Designing a minibinder against thiosulfate dehydrogenase

A tyrosine on a surface loop is the most distinctive residue of this site on thiosulfate dehydrogenase from Thermaceae. The site also includes a glycine-proline-proline stretch, a leucine on a second loop, and several arginines.

The target sequence is: MNRPSTLLLVLITTLVFAQPPAPSISTQAQRGMALVLQQCAACHGARLEGRYGPPLSGPHFLGRWGGRGAEELRRYILTRMPLGRAGSLSQEQTLDLLAYLLQANGVLHAETLNLEALPKLVLPRP

The starting binder, a helical protein of 81 residues, is: MTEEEKNELKEEAKENIKEIYEKVKEEGKATKKEAKAFAAYMKKYNGDFDEEDYEWYLEKFVDEGKPDLFVEFLKFLLENL

Backbone model:
Amino acid sequence: MNRPSTLLLVLITTLVFAQPPAPSISTQAQRGMALVLQQCAACHGARLEGRYGPPLSGPHFLGRWGGRGAEELRRYILTRMPLGRAGSLSQEQTLDLLAYLLQANGVLHAETLNLEALPKLVLPRP
Amino acid sequence: MTEEEKNELKEEAKENIKEIYEKVKEEGKATKKEAKAFAAYMKKYNGDFDEEDYEWYLEKFVDEGKPDLFVEFLKFLLENL
Repeated sequence: MNRPSTLLLVLITTLVFAQPPAPSISTQAQRGMALVLQQCAACHGARLEGRYGPPLSGPHFLGRWGGRGAEELRRYILTRMPLGRAGSLSQEQTLDLLAYLLQANGVLHAETLNLEALPKLVLPRP
Repeated sequence: MTEEEKNELKEEAKENIKEIYEKVKEEGKATKKEAKAFAAYMKKYNGDFDEEDYEWYLEKFVDEGKPDLFVEFLKFLLENL
């Protein structure tokens, strides 16, 4: 009786490692996603779809924010969110979560977001 | 504002939100009156709470007729303020 081949074990291991790489997002946006899940998702949904609060992506969100600058959105989040504890997010936390929201809405593609770029970044209309 | 003043505002917020919660839960519906009371109170407590935020809560909880979701939200706020 032949022993089970070492080739079969190598083949299984190779298939696991051959999975396509996950889409990359910036380290800033990764921190932003974690902040959204911790601080925002209970009201806005883990997929930004809305729940108690409005969606943070898609047509409803872009209907409100489309054509407006990312700096306006930053100041809104910094000063008015989270509801009931407004002002509890730092400027750096707000920038990180904004980078994630902009990527989720197709405004950024793995770029790092800085304060100097915000006045020129305009959210797309739906 | 002192820490004592912040705590007093937080307790006032909880009492007012609890009153709205109990009314909506008992009646099984939310009206424009409860949505406006909620929004006006959040404007007082949360500061720059604007009319677009208020209109979301009016549309979602009153116009779309989702009192169970509003009760859940008010309970969430009471637990997390």

All structures and binding effects here are computed predictions, so experiments might show something different.

In the starting model, binder residues L69, E72, F73 and F76 of helix 4 gather around that tyrosine, target Y52, while W56 of helix 3 lies across target G53, P54 and P55. Binder M42, N46, F49, Y57 and F73 touch target L83, and the acidic D50, E52 and D53 face target R64, R68 and R80.

Each round introduces mutations into the template, meaning the best design so far, and only a variant that improves on it is carried forward. Mutations are always in the binder.

Round 1. Binding with N46M/F73W/F76P is predicted to worsen greatly. In the template, N46 hydrogen-bonds to the backbone of target R80 and G84, and both phenylalanines lean on target Y52. The variant cannot be placed reliably, so its contacts are unknown. Methionine lacks asparagine's amide, tryptophan needs more room, and proline may disrupt helix 4, but these effects cannot be separated.

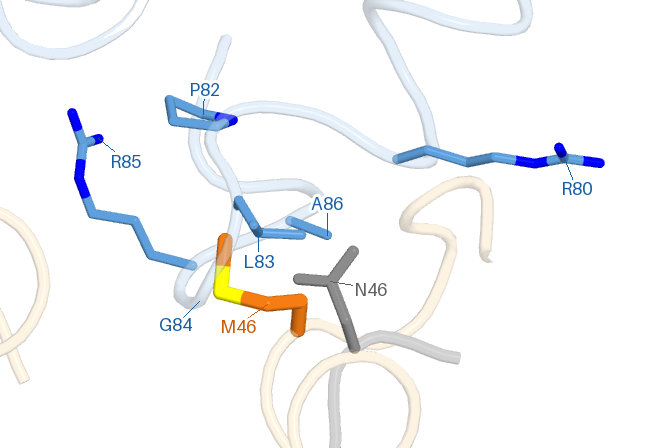
N46M is overlaid on the earlier design's pose near target R80, L83 and G84, with the old side chain gray, the new one orange and target residues blue. Each close-up shows one of several predicted models, with close polar atoms joined by dashes; the discussion ignores those that don't recur across predictions.

Round 2. If the binder takes on D48I, its modelled engagement with the target is impaired. D48, in the loop after helix 2, rests against target R80 and hydrogen-bonds to it through its own backbone. Isoleucine meets target L83 instead, as does binder L77, while Y45 loses target G84 and N46 loses its bond to target R80. A hydrophobic residue here may draw the loop away from its polar partners.

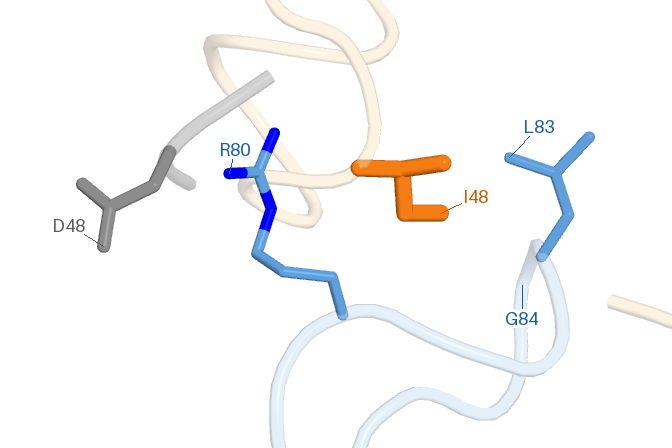
D48I is shown with target R80, L83 and G84, the old binder overlaid on the new pose.

Round 3. The binder with D48E/K60H/F61Y is a stronger predicted hit than the template. E48 stays against target R80, though without the backbone bond. In helix 3, K60 and F61 only graze the target, whereas binder H60 hydrogen-bonds to the backbone of target R51, and Y61 both touches target Y52 and bonds to its backbone. These bonds plausibly help, although no mutation is tested alone. All three enter the template.

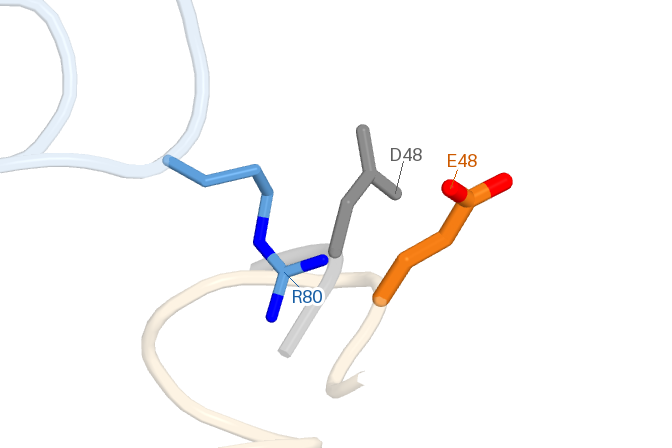
D48E is shown beside target R80.

Round 4. Predicted binding after F73L is far worse than that of the template. Leucine still touches target Y52, as phenylalanine does, but its neighbours suffer: L69 leaves that tyrosine, E72 loses a hydrogen bond to it, and binder H60 loses its bond to target R51. The large nonpolar ring seems to organize the whole patch.

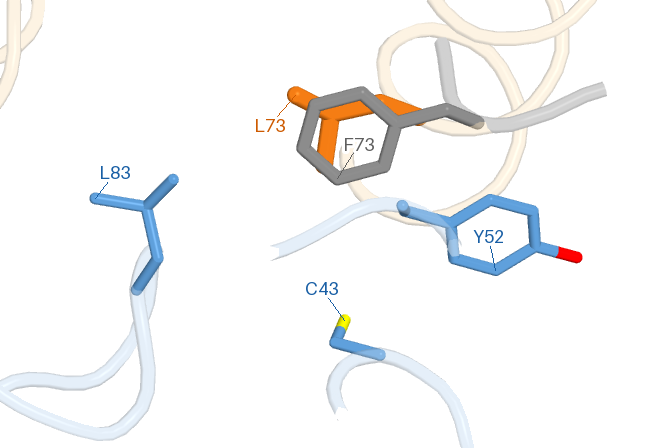
F73L is shown with target C43, Y52 and L83.

Round 5. The thing to know about F73E is that it is expected to weaken the interaction severely. The ring that meets target Y52 is gone, and no dependable bound arrangement emerges. A likely reason is the cost of putting a carboxylate, which prefers water, among nonpolar side chains.

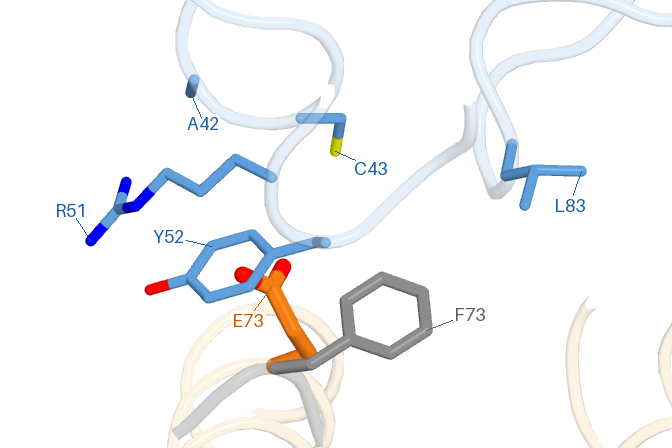
F73E is overlaid on the earlier design's pose near target C43, R51, Y52 and L83.

Round 6. Grafting A30V onto the template improves its predicted grip on the target. Neither alanine nor valine at this loop position makes lasting contact with the target, and elsewhere binder Y45 stops touching target G84. The contacts do not explain the gain. A30V joins the template.

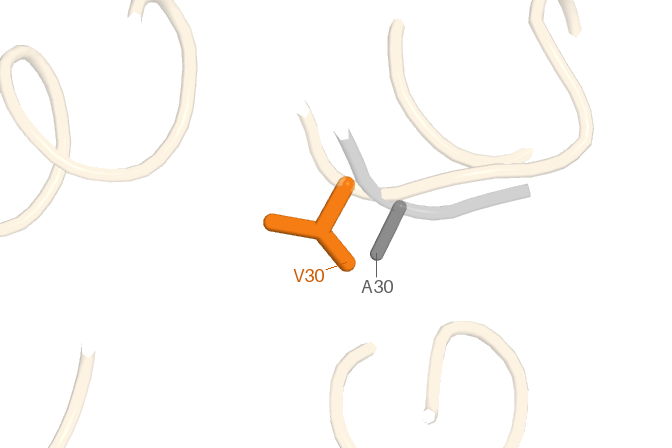
A30V is shown with no target residue close enough to be drawn.

Round 7. Binding with Y61M/F76I/L77V is computed to worsen sharply. M61 still touches target Y52 but lacks tyrosine's bond to its backbone. I76 keeps target C43 and Y52 but loses A42, and the shorter V77 scarcely reaches target L83. Binder W56, F73 and N80 gain contacts, while N46 and D53 lose some. The smaller side chains may fill the interface less well, though the share of each is unknown.

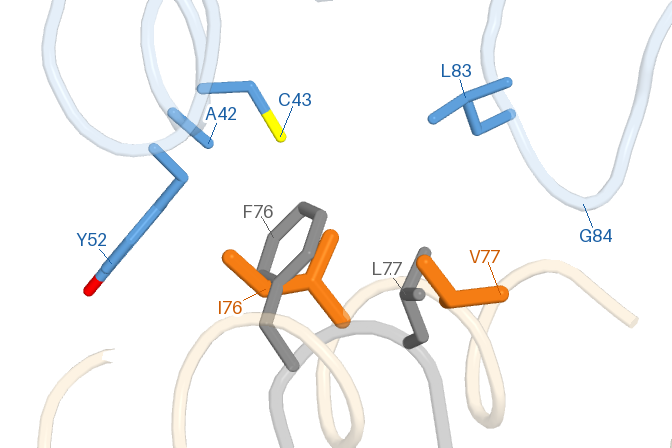
F76I and L77V are shown with target A42, C43, Y52, L83 and G84.

Round 8. If the binder takes on H60Y, its engagement is expected to be badly impaired. Tyrosine keeps histidine's bond to the backbone of target R51 and adds contact with target G53, P54 and P55. However, the binder shifts, and although W56, Y57 and F73 find new partners, N46 loses target R80, L83 and G84. The larger ring apparently gains local contact at the expense of another part of the interface.

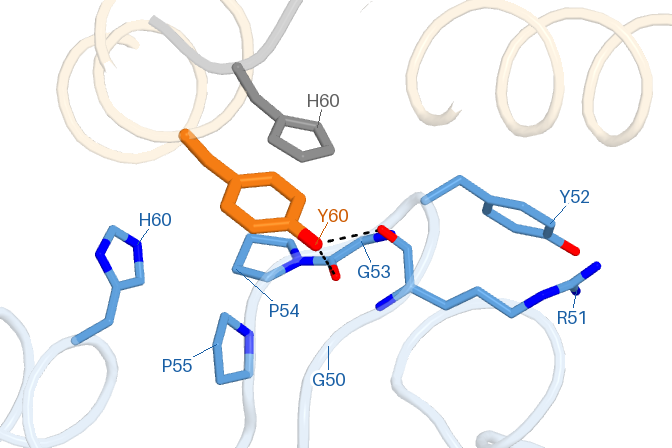
Binder H60Y is shown with target R51, Y52, G53, P54 and P55.

Round 9. The binder with F49A/W56K/F76K is a far weaker predicted hit than the template. There, F49 only brushes target R80, but W56 covers target Y52, G53, P54 and H60, and F76 covers target A42, C43 and Y52. The variant has no trustworthy placement. Charged, flexible lysines are probably poor substitutes for broad rings on these surfaces, although F49A may also contribute.

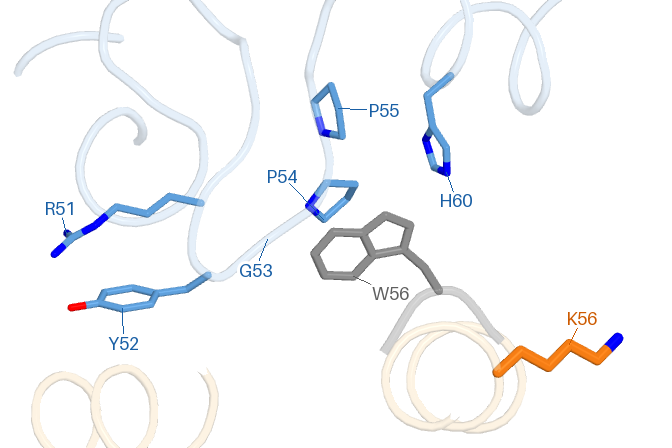
W56K is overlaid on the earlier design's pose near target Y52, G53, P54, P55 and H60.

Round 10. Modelled binding after E52L is worse than that of the template. Binder E52, in helix 3, forms salt bridges with target R64 and R68, whereas leucine merely lies against R64. Binder D50 and D53 also lose their bridges to target R80. A purely hydrocarbon side chain may be ill suited to such polar surroundings.

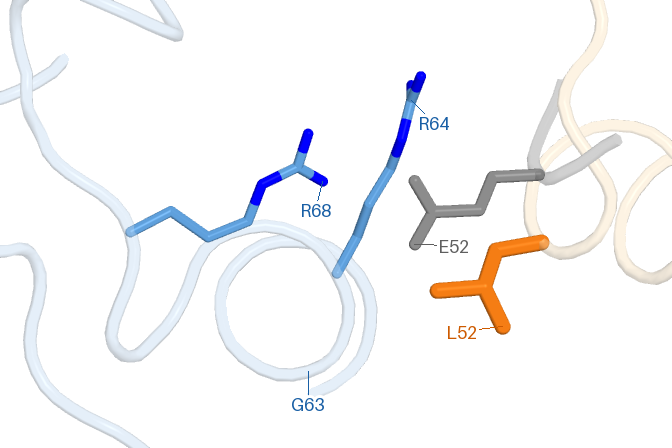
E52L is shown with target G63, R64 and R68.

Round 11. The thing to know about E48L/H60E/E72P is that it greatly weakens the predicted interaction. In the template, E48 pairs with target R80, while binder H60 and E72 hold target R51 by its backbone and its charge, respectively. The variant's position is too uncertain to read contacts from. Lost charge pairing and a proline within helix 4 are both plausible causes.

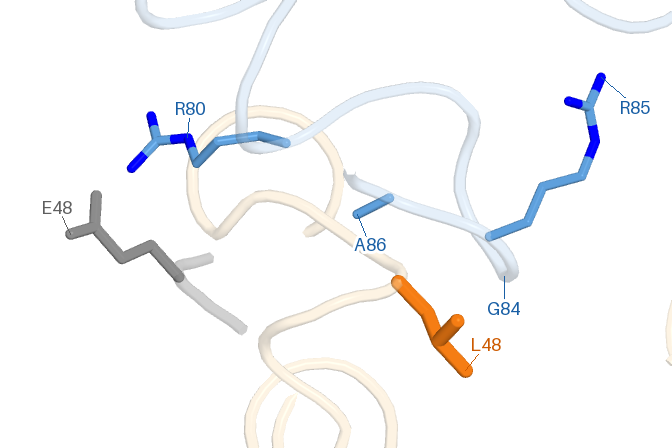
E48L is overlaid on the earlier design's pose near target R80, G84, R85 and A86.

Round 12. Grafting D53F onto the template loosens its computed grip drastically. D53, in helix 3, forms salt bridges with target R64 and R80 and hydrogen-bonds to target Y76. Phenylalanine can do neither and settles against target P54 and L83, while binder D50 and E52 lose their bridges to target R80 and R64, respectively. The new nonpolar contact seems unable to replace this polar network.

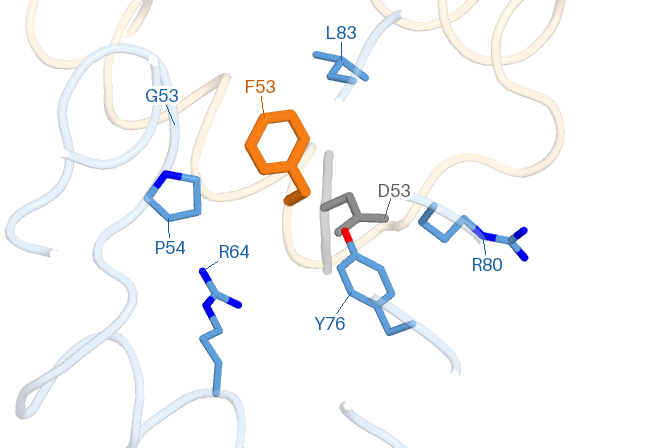
D53F is shown with target P54, R64, Y76, R80 and L83.

Round 13. Binding with D53S/Y61F/L77V is predicted to worsen greatly. Serine, short and neutral, hardly reaches target R64 and Y76 and forms none of aspartate's salt bridges. F61 stays on target Y52 but has no hydroxyl to bond to its backbone, and V77 falls short of target L83. Binder N46 also loses contacts, while L69 gains target R51. Any of the three mutations could contribute.

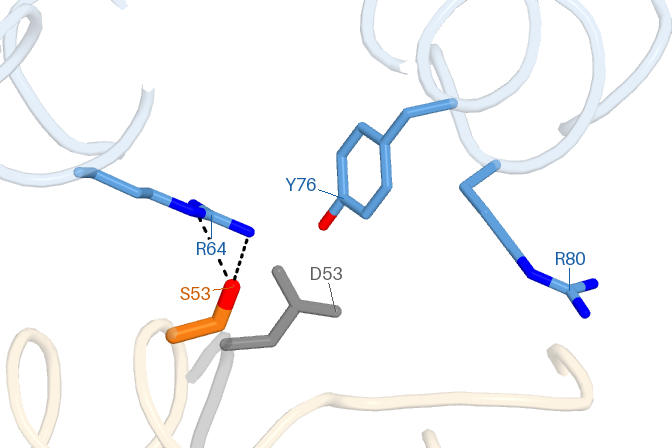
D53S is shown with target R64, Y76 and R80.

Round 14. If the binder takes on N46L/F73P/L77F, its modelled engagement is severely impaired. In the template, N46 bonds to the backbone of target R80 and G84, F73 meets target Y52, and L77 meets target L83. No reliable complex emerges for the variant. Leucine cannot make the amide's bonds, proline may distort helix 4, and phenylalanine may crowd target L83.

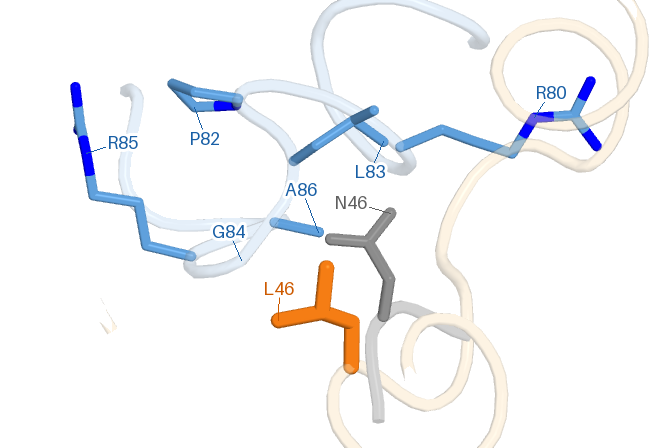
N46L is overlaid on the earlier design's pose near target R80, L83 and G84.

Round 15. The binder with E48Y/Y57F/F73H is a much weaker predicted hit than the template. Y48 touches target R80 without glutamate's salt bridge, and binder D50 and D53 lose their bridges to that arginine too. F57 gives up tyrosine's faint contacts, while H73 remains against target Y52. Lost charge pairing or the more polar ring at 73 may be responsible, but neither is isolated.

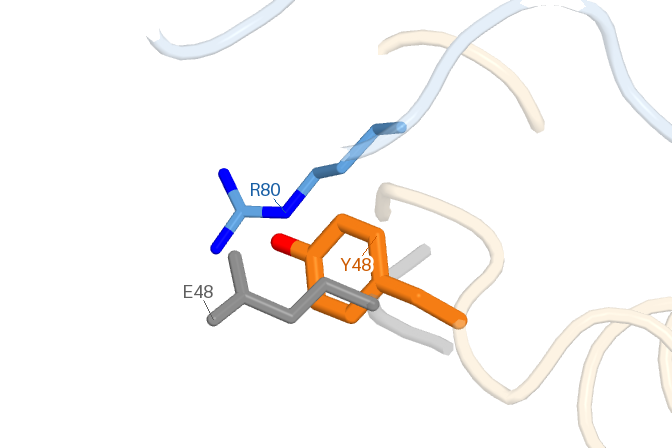
E48Y is shown beside target R80.

Round 16. Predicted binding after E52K is better than that of the template. Lysine still lies along target R64 but gives up the salt bridges to R64 and R68, so charge matching alone would suggest a loss. The neighbours rearrange, however. Binder D50 loses its bridge to target R80 and sits against target R64, pairing with it and R68. E48 moves from target R80 to Y76, and N46 trades its bond to target G84 for one from its own backbone to target R80. Perhaps D50 serves these arginines well enough that position 52 can do without an acid, with lysine staying better hydrated than leucine. E52K enters the template.

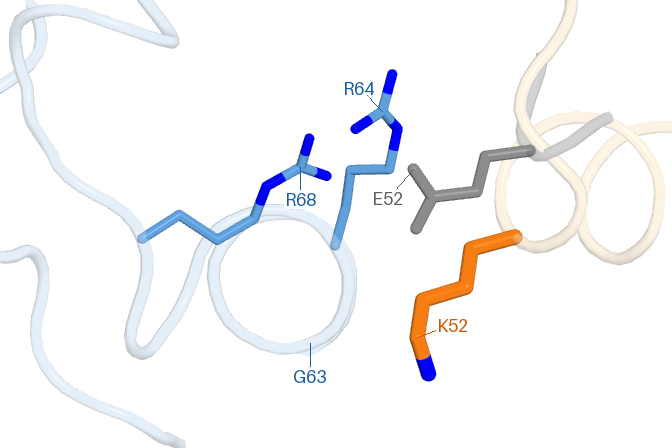
E52K is shown with target G63, R64 and R68.

Round 17. The thing to know about D50E is that it is expected to weaken the interaction. Glutamate keeps this loop residue's salt bridges to target R64 and R68, but neither it nor binder D53 now nestles against R64. E48 leaves target Y76, and nearby hydrogen bonds are reshuffled. Since the charge is unchanged, the extra methylene probably spoils the close fit.

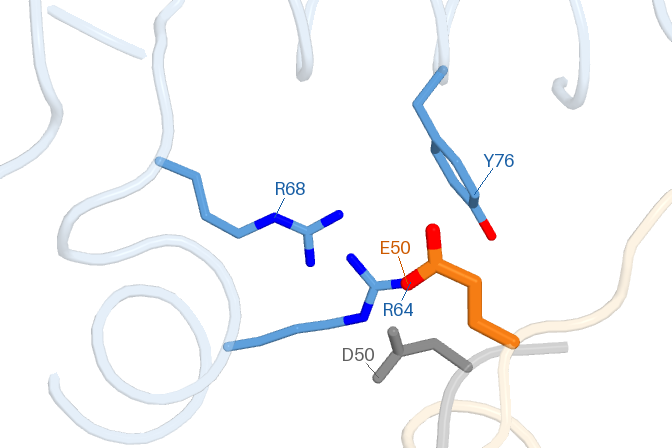
D50E is shown with target R64, R68 and Y76.

Round 18. Grafting D50E/K52D/E55D onto the template greatly loosens its predicted grip. E50 pairs with target R68 and touches target Y76 but loses R64. Binder D52 lies against target R64, as lysine does, without forming a salt bridge, and binder position 55 makes no lasting contact either way. An acid near an arginine seemingly offers little unless the geometry lets them pair.

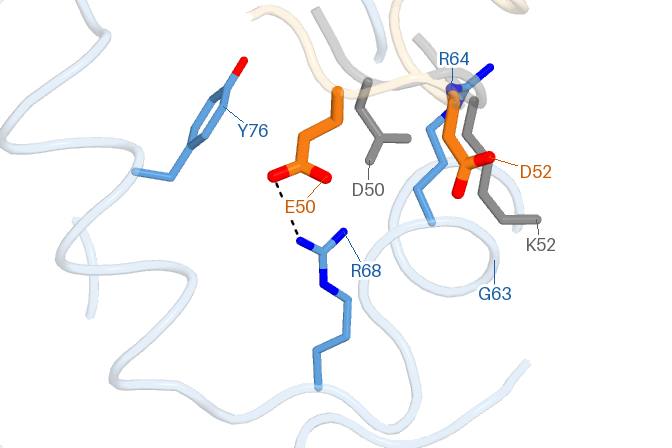
D50E and K52D are shown with target G63, R64, R68 and Y76.

Round 19. Binding with N80H is computed to worsen sharply. Binder N80, at the end of helix 4, only skims target L83, G84 and R85, and histidine likewise skims G84 and R85. Such faint contacts do not explain so large a loss.

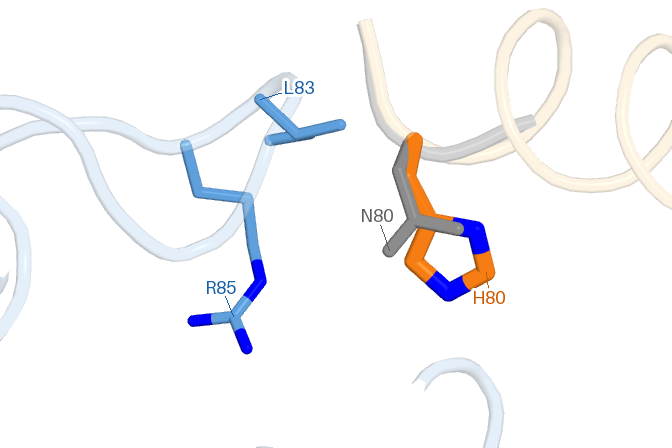
N80H is shown with target L83 and R85.

The best design overall is the template from round 16, which carries A30V/D48E/E52K/K60H/F61Y. It is predicted to bind far better than the starting binder, and its interface is modelled with confidence.

Its sequence is: MTEEEKNELKEEAKENIKEIYEKVKEEGKVTKKEAKAFAAYMKKYNGEFDEKDYEWYLEHYVDEGKPDLFVEFLKFLLENL

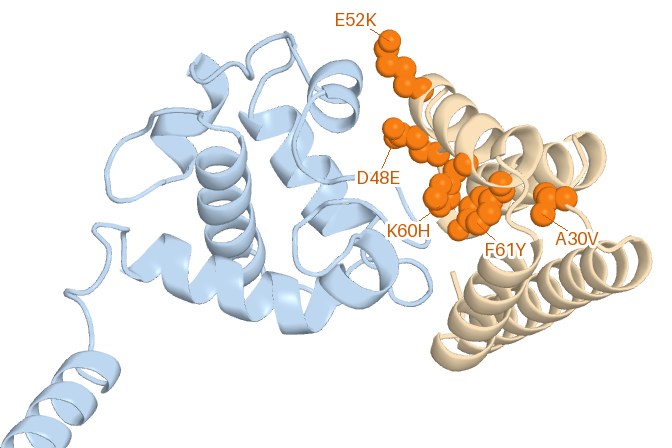
The whole final complex is shown with the target pale blue, the binder pale orange and the side chains that differ from the start as orange spheres.

Around target Y52, the predictions favor aromatic and nonpolar side chains: binder W56, L69, F73 and F76. The evidence is most direct for F73, where leucine and glutamate each cause a large predicted loss; W56 and F76 change only alongside other mutations, and L69 is untested. At the edge of this patch, the favored design has histidine at 60 and tyrosine at 61 bonding to the target backbone, and E72 pairing with target R51.

On the arginine-rich side, the predictions favor short acids at binder positions 50 and 53, lysine over glutamate or leucine at 52, and, less certainly, an acid at 48. Binder N46 supplies hydrogen bonding to target R80, while the hydrophobic M42 and L77 cover target L83. Valine is preferred to alanine at binder position 30 for reasons the contacts do not reveal.

The predictions argue against hydrophobic replacements at binder positions 48, 52 and 53, tyrosine at 60, histidine at 80 and charge within the aromatic core. Prolines in helix 4 also look risky, although they appear only in combinations.